The chemical problem at this site is how to cover a modest amount of nonpolar surface while satisfying the charged and polar groups around it. The target is an IclR family transcriptional regulator domain-containing protein from Burkholderiales, and its helices and C-terminal tail mix arginines and glutamates with small hydrophobic side chains. The binder is an antibody Fv. Every structure and binding outcome here is computed, and none is measured.

Target sequence: MQLDRAQVEEAILETRQHGISRTIGQPIPGINAFCAPVFDSAGNLVLGITCMGPEATFDNDWNGRVASPLRACAVEVSRRLGYLEAT

Starting Fv: VH: QVQLKESGPGLVAPSQSLSITCTVSGLRLGFAPFNWVRQPPGKGLEWLGMINADGGADYNSTLKSRLSISKDNSKSQIFLKMNSLQTIDDARYYCVRDYMGLPSLAYWGQGTLVTVSA VL: QAVVTQESALTTSPGETVTLTCRSSTGAITDGHDANWVQEKPDHLFTGLIGATSIRFPGVPARFSGSLIGDKAALTITGAQTEDEAIYFCALLYNDEHVFGGGTKLTVL

Predicted complex (target, then binder):
Amino acid sequence: MQLDRAQVEEAILETRQHGISRTIGQPIPGINAFCAPVFDSAGNLVLGITCMGPEATFDNDWNGRVASPLRACAVEVSRRLGYLEAT
Amino acid sequence: QVQLKESGPGLVAPSQSLSITCTVSGLRLGFAPFNWVRQPPGKGLEWLGMINADGGADYNSTLKSRLSISKDNSKSQIFLKMNSLQTIDDARYYCVRDYMGLPSLAYWGQGTLVTVSA
Amino acid sequence: QAVVTQESALTTSPGETVTLTCRSSTGAITDGHDANWVQEKPDHLFTGLIGATSIRFPGVPARFSGSLIGDKAALTITGAQTEDEAIYFCALLYNDEHVFGGGTKLTVL
Repeated sequence: MQLDRAQVEEAILETRQHGISRTIGQPIPGINAFCAPVFDSAGNLVLGITCMGPEATFDNDWNGRVASPLRACAVEVSRRLGYLEAT
Repeated sequence: QVQLKESGPGLVAPSQSLSITCTVSGLRLGFAPFNWVRQPPGKGLEWLGMINADGGADYNSTLKSRLSISKDNSKSQIFLKMNSLQTIDDARYYCVRDYMGLPSLAYWGQGTLVTVSA
Repeated sequence: QAVVTQESALTTSPGETVTLTCRSSTGAITDGHDANWVQEKPDHLFTGLIGATSIRFPGVPARFSGSLIGDKAALTITGAQTEDEAIYFCALLYNDEHVFGGGTKLTVL
């Protein structure tokens, strides 16, 4: 599965706007997904938590029943790993 | 530690424009969204809008035509501009930072009082 | 436009558990409303407590917790302290806009 530069740049922009990124029917046709970042105590991005499912049944609302708990879960995991926002 | 400090004009004549600056320390601006919120005297809170890490802004839909939010990353500053002020715009204005990109109202400045005098 | 409703005032005593509630005119509050709780102390000192329904922000005492109870969002203070006397606002997210309740004045006697 390959991503081009424009797709990566769009995902970064979405994450800055919404705290998560979303794909609709791409790169896998018929599949929607959200991905939320997790940071460690040093501030490194150490993993992404992904939810995906069939386009017809997957709630793709930025504040829907998939996105909201996923975003909050990733933030809580980061907090438990010791991530702090202060410099 | 993260610190936010608002600086504004104090008094504004009716129909004039308001400009408020939020100066941020302990954090680079490019990493977190910021919100503007106001509290009229003796009243509750009203969200005015926000600016994303990448510079995109969203506004309170009832005030959108009068508001502009921008930032200058090199100065660690966030700006609120509001046009056509009237006495109903009397309030303490706050800049407020999200926690880790959650739509949230986590870190508050001390606020700056703005009075629209007739 | 959605209306967010809170108790106007509540009274508790040191050591007691008190629950403040937040209700939406549009129906049951869900995680998608990203309920926030904010504390106001004299003079105009605001501190964020809770976001995303239940996420406690760094530095907020563990006695503060957020949840959904029935159709409402709730802020629970377990073992209230005298310094918890303040005004508490909830905020709910509608179409990417925060809408505040009227605030609850909590008195601790």

Numbering runs sequentially along each chain, without an antibody scheme. Binder residues are marked HC (heavy chain) or LC (light chain), and unmarked residues are the target's. Each mutant is compared with its parent, the best design so far.

At the start, the third HC loop lies against R71, V75 and E85. The second meets L13, R16 and Q17, while the first hydrogen bonds to T87. The LC adds contacts at N63 and E76.

The first mutant combines HC R to Q at position 97, HC Y to N at position 99 and LC L to I at position 93. The predicted outcome is a loss of binding. In the parent, HC R97 forms a salt bridge with E85, HC Y99 rests against V75 and E85, and LC L93 grazes N63. The mutant cannot be placed reliably on the target. Losing both a charge pair and an aromatic surface is a plausible cause, though the mutations cannot be separated.

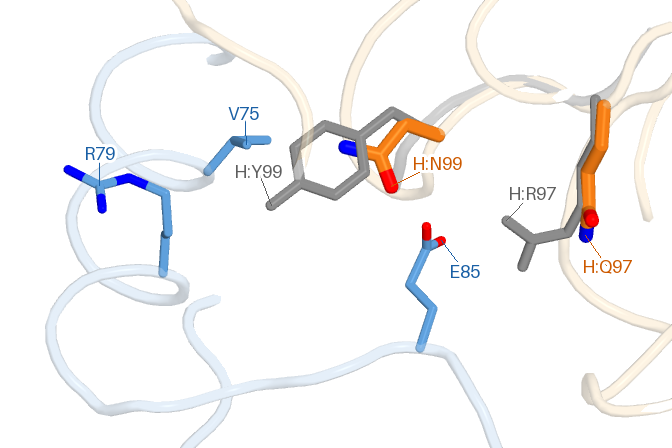
HC Y to N at position 99 and R to Q at position 97, overlaid on the parent's pose, with old side chains gray, new ones orange and target V75, R79 and E85 blue. These views use one predicted model apiece and draw its polar contacts as dashes; the discussion ignores those that don't recur across predictions.

Relative to the parent, HC D to V at position 54 makes the modelled interaction stronger. The aspartate lies against L13, whereas the valine sits on R16 and Q17. A small branched hydrocarbon probably suits the methylene stretches of those side chains, and it is cheaper to desolvate than a carboxylate. Elsewhere, LC D31 now meets P69 and LC D34 hydrogen bonds to S68. This mutant becomes the parent.

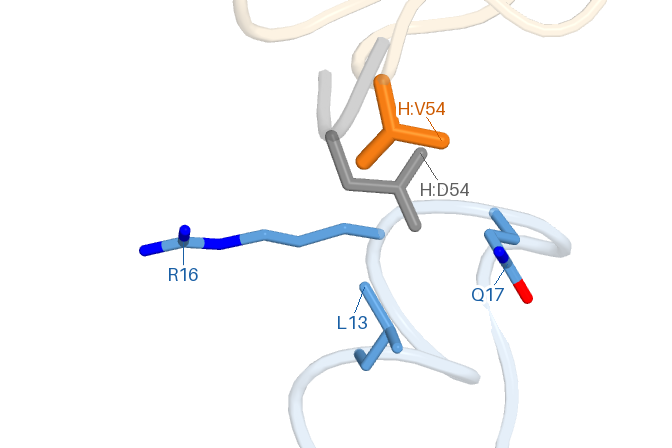
HC D to V at position 54, with target L13, R16 and Q17.

With LC D to N at position 96, affinity is estimated to be close to the parent's. Acid and amide both hydrogen bond to N63, which suggests that this contact needs a polar partner but no charge. The parent keeps its aspartate.

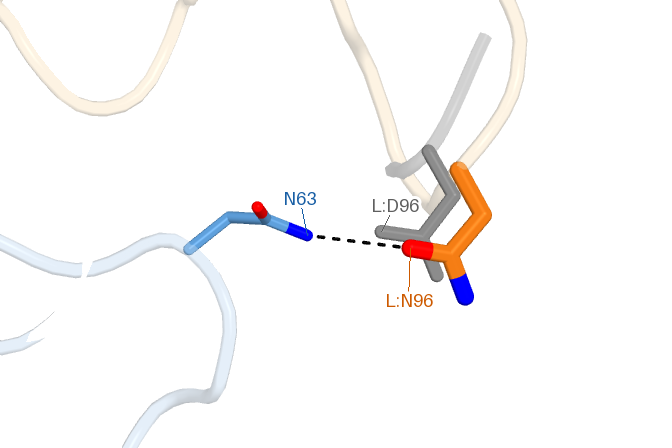
LC D to N at position 96, with target N63.

The next mutant carries HC Y to I at position 99, HC L to F at position 102 and LC D to S at position 31. The computed result is a large loss of binding. The parent's HC Y99 covers V75 and E85, HC L102 fits against R71, A72 and V75, and LC D31 touches P69. No dependable bound arrangement emerges for the mutant. Reshaping two side chains that converge on V75 may spoil the fit to that helix, although the LC mutation could contribute.

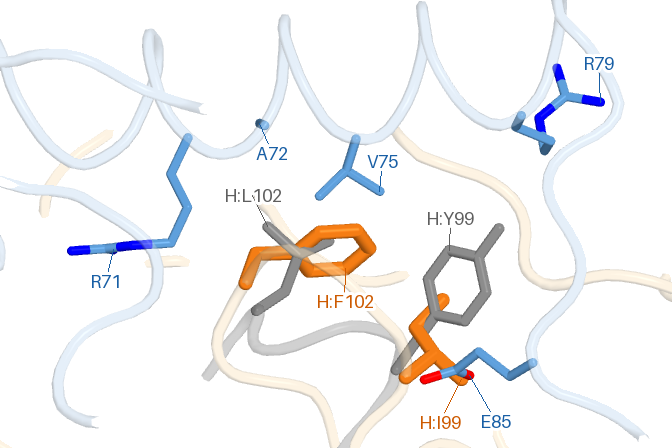
HC L to F at position 102 and Y to I at position 99, overlaid on the parent's pose, with target R71, A72, V75, R79 and E85.

HC R to P at position 28 together with LC D to E at position 31 leaves the predicted interaction neither stronger nor weaker. HC R28 only brushes T87, and the proline has no lasting contact. The longer LC acid still meets P69. HC G26 loses its hydrogen bonds to T87, but HC V2 settles against T87 and HC R97 bonds to the A86 backbone, so the changes may cancel. Neither mutation is kept.

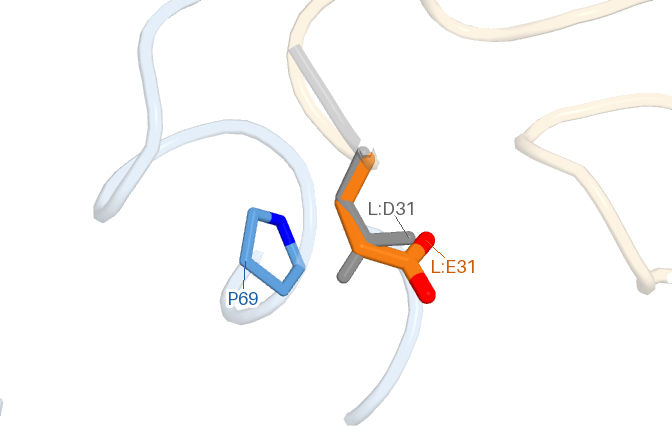
LC D to E at position 31, with target P69.

For LC A to P at position 35, estimated affinity is about that of the parent. Neither residue stays in contact with the target, and the loop apparently accommodates proline's restricted backbone. The parent is unchanged.

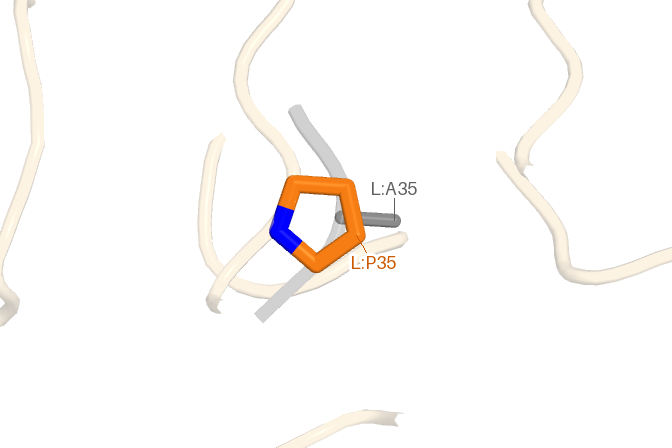
LC A to P at position 35, with no target residue near enough to draw.

Combining HC P to A at position 33 with LC G to A at position 32 gives a predicted gain in binding. The LC glycine skims N63, G64 and S68, while the alanine makes a definite contact with G64. HC position 33 has no steady contact either way, so any effect there is probably on loop shape. HC V2 gains T87, HC G26 loses its backbone-to-backbone bond with T87, and HC L102 loses A72. These mixed changes do not fully explain the gain. Both mutations go forward.

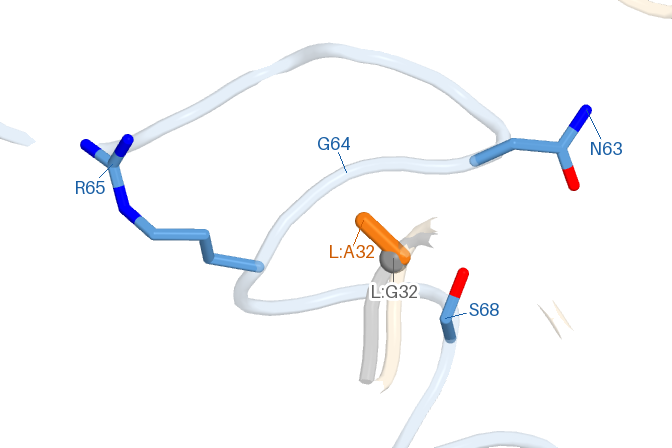
LC G to A at position 32, with target N63, G64, R65 and S68.

Against that parent, HC R to F at position 97 plus LC D to P at position 31 makes the modelled interaction far weaker. The arginine pairs with E85 and the aspartate lies on P69, but the mutant has no trustworthy placement. Phenylalanine cannot compensate a glutamate's charge, which is a likely problem. The proline might also distort the first LC loop. Both are dropped.

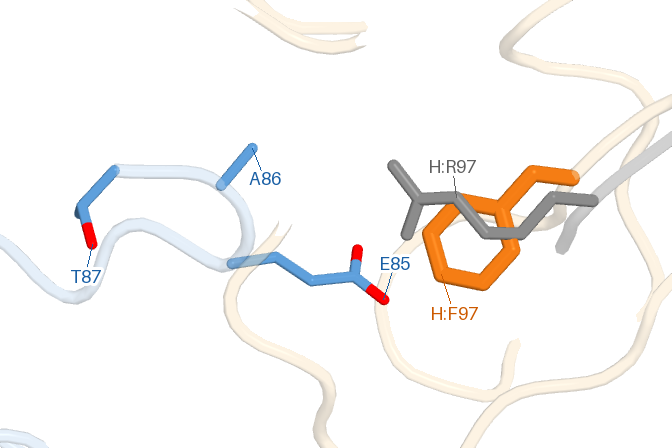
HC R to F at position 97, with target E85, A86 and T87.

The mutant with HC A to G at position 32 has a higher estimated affinity than the parent. Neither residue holds a contact with the target, yet the neighbours respond. HC G26 recovers its backbone-to-backbone bond with T87, HC L27 reaches E85 and HC R28 reaches Y83, while HC V2 lets go of T87. Glycine permits backbone angles that alanine disfavors, and this may let the first HC loop lie along the target's tail. The glycine is kept.

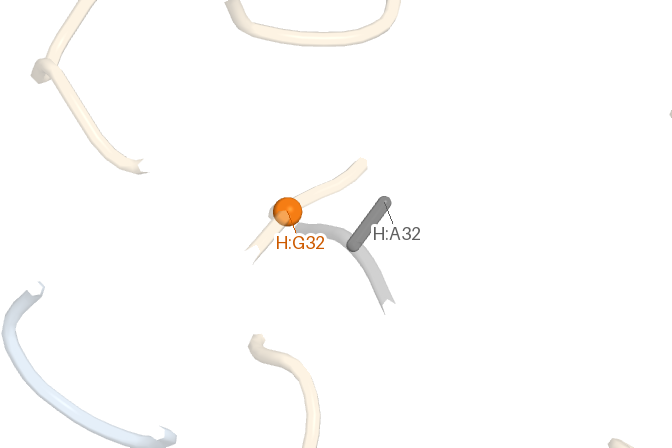
HC A to G at position 32, with no target residue near enough to draw.

In the same HC loop come L to S at position 29, G to I at position 30 and F to V at position 34. The computed outcome is a gain in binding. None of the old residues has a persistent target contact. Now HC S29 lies against E85 and HC I30 grazes R16, while HC V34 remains out of contact. HC G26 also adds a hydrogen bond to T87. A small polar residue plausibly suits the glutamate's surroundings, but the credit belongs to the set, which is carried forward.

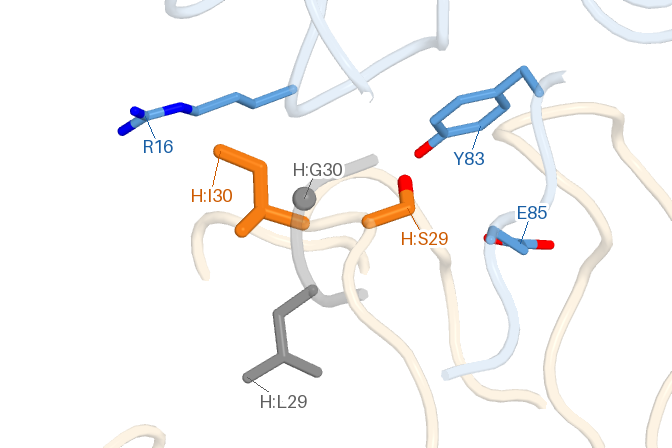
HC L to S at position 29 and G to I at position 30, with target R16, Y83 and E85.

HC A to G at position 53 with HC L to F at position 102 makes the predicted interaction much weaker than the parent's. HC A53 normally touches R16, and HC L102 sits among R71, A72 and V75. The mutant yields no reliable complex and is discarded. Both mutants with this phenylalanine fare badly, hinting that the ring fits the helix poorly, but neither tests it alone. Removing the methyl beside R16 may matter too.

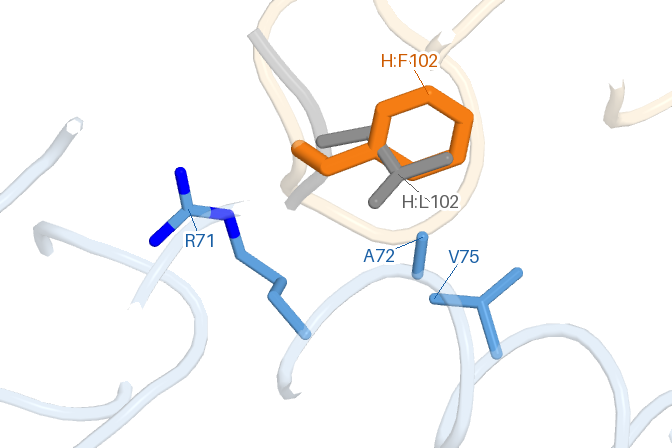
HC L to F at position 102, with target R71, A72 and V75.

With HC V to D at position 54, HC M to G at position 100 and LC D to H at position 34, affinity is estimated to be far below the parent's. The restored aspartate keeps L13 and Q17 but loses R16. HC G100 preserves the backbone hydrogen bond to E85 but gives up methionine's packing against V75, Y83 and E85. LC H34 keeps the bond to S68 and also leans on it, and HC Y107 gains packing with E85. Undoing a favorable mutation and stripping away the methionine side chain are the likeliest costs. The parent stands.

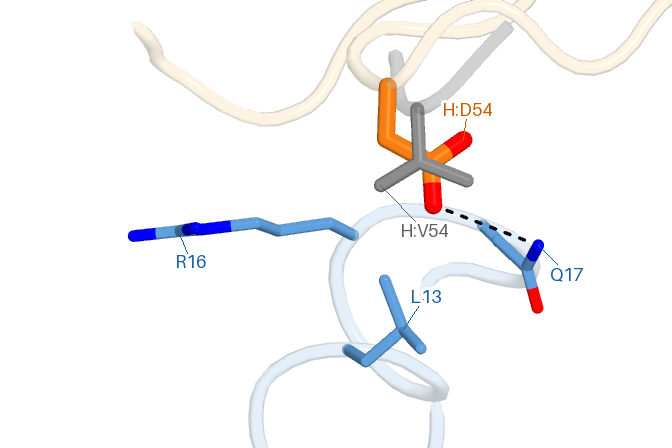
HC V to D at position 54, with target L13, R16 and Q17.

The expected outcome of HC A to R at position 53 is a loss of binding. Both residues touch R16, but the new arginine brings its positive charge close to that of R16. Repulsion is the natural reading, and a new contact between HC I30 and F39 does not make up for it. The alanine stays.

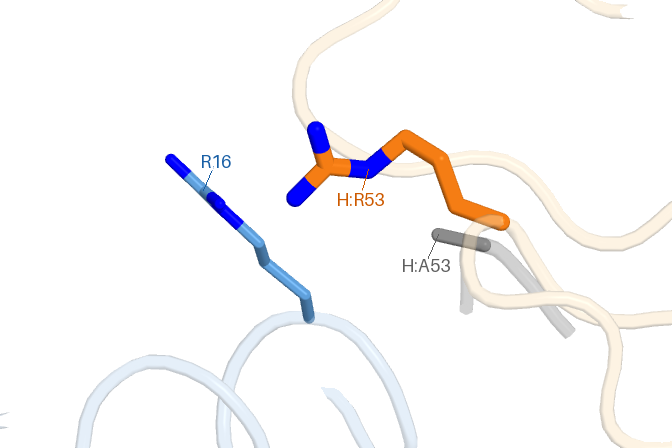
HC A to R at position 53, with target R16.

Relative to the parent, HC L to F at position 27, HC N to G at position 52 and HC P to Q at position 103 together make the modelled interaction stronger. The phenylalanine lies on E85 as the leucine does, and the glycine retains only a trace of asparagine's contact with Q17. The glutamine trades proline's packing against R71 for a hydrogen bond to N63. HC R28 gains a backbone hydrogen bond to Y83, HC S29 bonds to E85 and HC I30 reaches F39, while HC Y107 loses its bond to E85. A better seated first loop may be responsible, though no mutation is isolated. All three are kept.

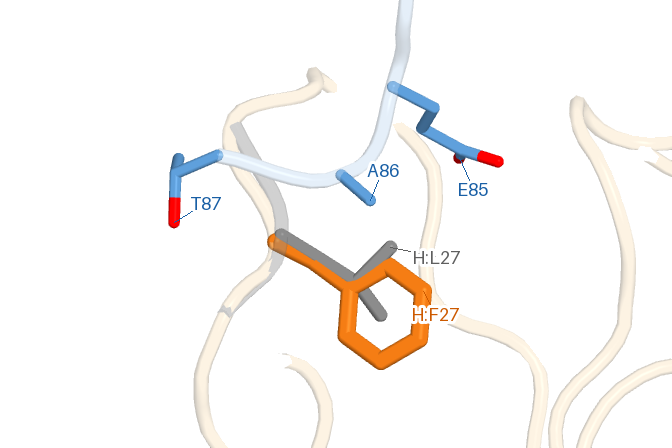
HC L to F at position 27, with target E85, A86 and T87.

For HC Y to W at position 99 with HC G to L at position 101, estimated affinity is much lower than the parent's. Tryptophan keeps V75 and adds R79. Leucine presses on G19, where glycine only skims H18, G19 and R71, and HC Q103 gains contact with R71. However, HC R28 loses its bond to Y83 and its contact with T87, HC S29 loses its bond to E85, and LC D96 approaches the like-charged D61. The added bulk seems to shift the binder at the expense of its hold on the tail. Neither mutation is retained.

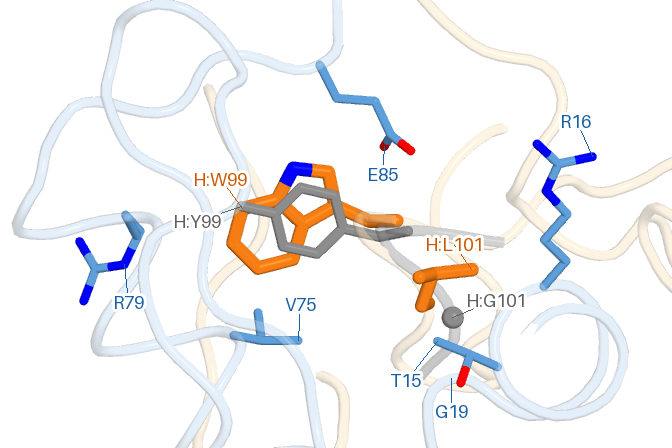
HC G to L at position 101 and Y to W at position 99, with target T15, R16, G19, V75, R79 and E85.

HC S to H at position 29 plus HC Y to L at position 99 results in a large predicted loss of binding. Histidine hydrogen bonds to Y83 in place of serine's partner E85, and leucine touches E85 in place of tyrosine's V75. HC R28 loses its bond to Y83, HC I30 loses F39 and HC F31 loses G19. New contacts from HC R28 to E85, LC A32 to R65 and LC R56 to R79 apparently do not compensate. Either mutation could be unseating the first HC loop, and the parent is kept.

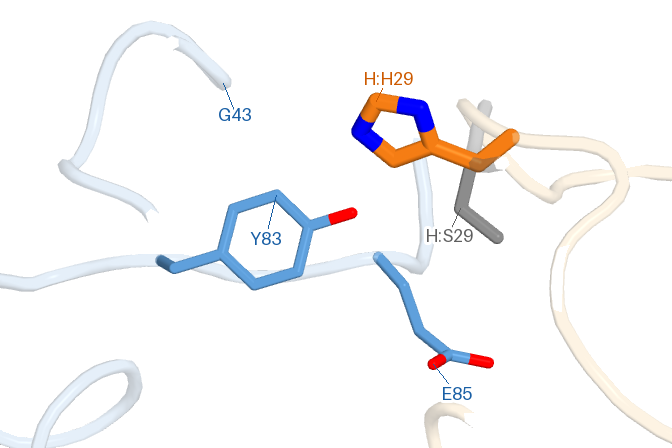
HC S to H at position 29, with target G43, Y83 and E85.

That parent is the best design overall, with a confidently modelled interface and far better predicted binding than the start. Its new residues are HC F27, S29, I30, G32, A33, V34, G52, V54 and Q103, plus LC A32.

Final Fv: VH: QVQLKESGPGLVAPSQSLSITCTVSGFRSIFGAVNWVRQPPGKGLEWLGMIGAVGGADYNSTLKSRLSISKDNSKSQIFLKMNSLQTIDDARYYCVRDYMGLQSLAYWGQGTLVTVSA VL: QAVVTQESALTTSPGETVTLTCRSSTGAITDAHDANWVQEKPDHLFTGLIGATSIRFPGVPARFSGSLIGDKAALTITGAQTEDEAIYFCALLYNDEHVFGGGTKLTVL

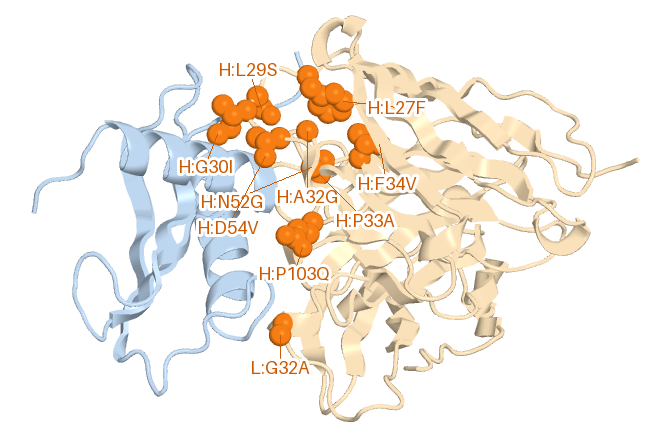
The final complex, with the target pale blue, the binder pale orange and side chains that differ from the start as orange spheres.

The predictions favor a binder that surrounds E85 and follows the target's tail. HC R97 supplies the positive charge, HC S29 a small hydrogen-bonding side chain, and HC F27 and HC M100 nonpolar cover. HC G26 and HC R28 pair backbone to backbone with the tail, while HC I30 and HC F31 reach R16 and F39. Glycine at HC position 32 helps without a steady contact of its own, probably by letting this loop settle.

Around V75, the favored set is tyrosine, methionine and leucine at HC positions 99, 100 and 102. Beside R16 and Q17, small nonpolar residues do best, with alanine at HC position 53 and valine at HC position 54. At the polar edge, HC Q103 and LC D96 hydrogen bond to N63 and LC D34 to S68, and an amide serves about as well as the acid at LC position 96.

The predictions argue against a positive charge at HC position 53 and an acid at HC position 54. They also disfavor removing HC R97 or HC M100, replacing HC Y99, and adding bulk at HC positions 101 and 102, though those warnings come only from mutants carrying more than one mutation.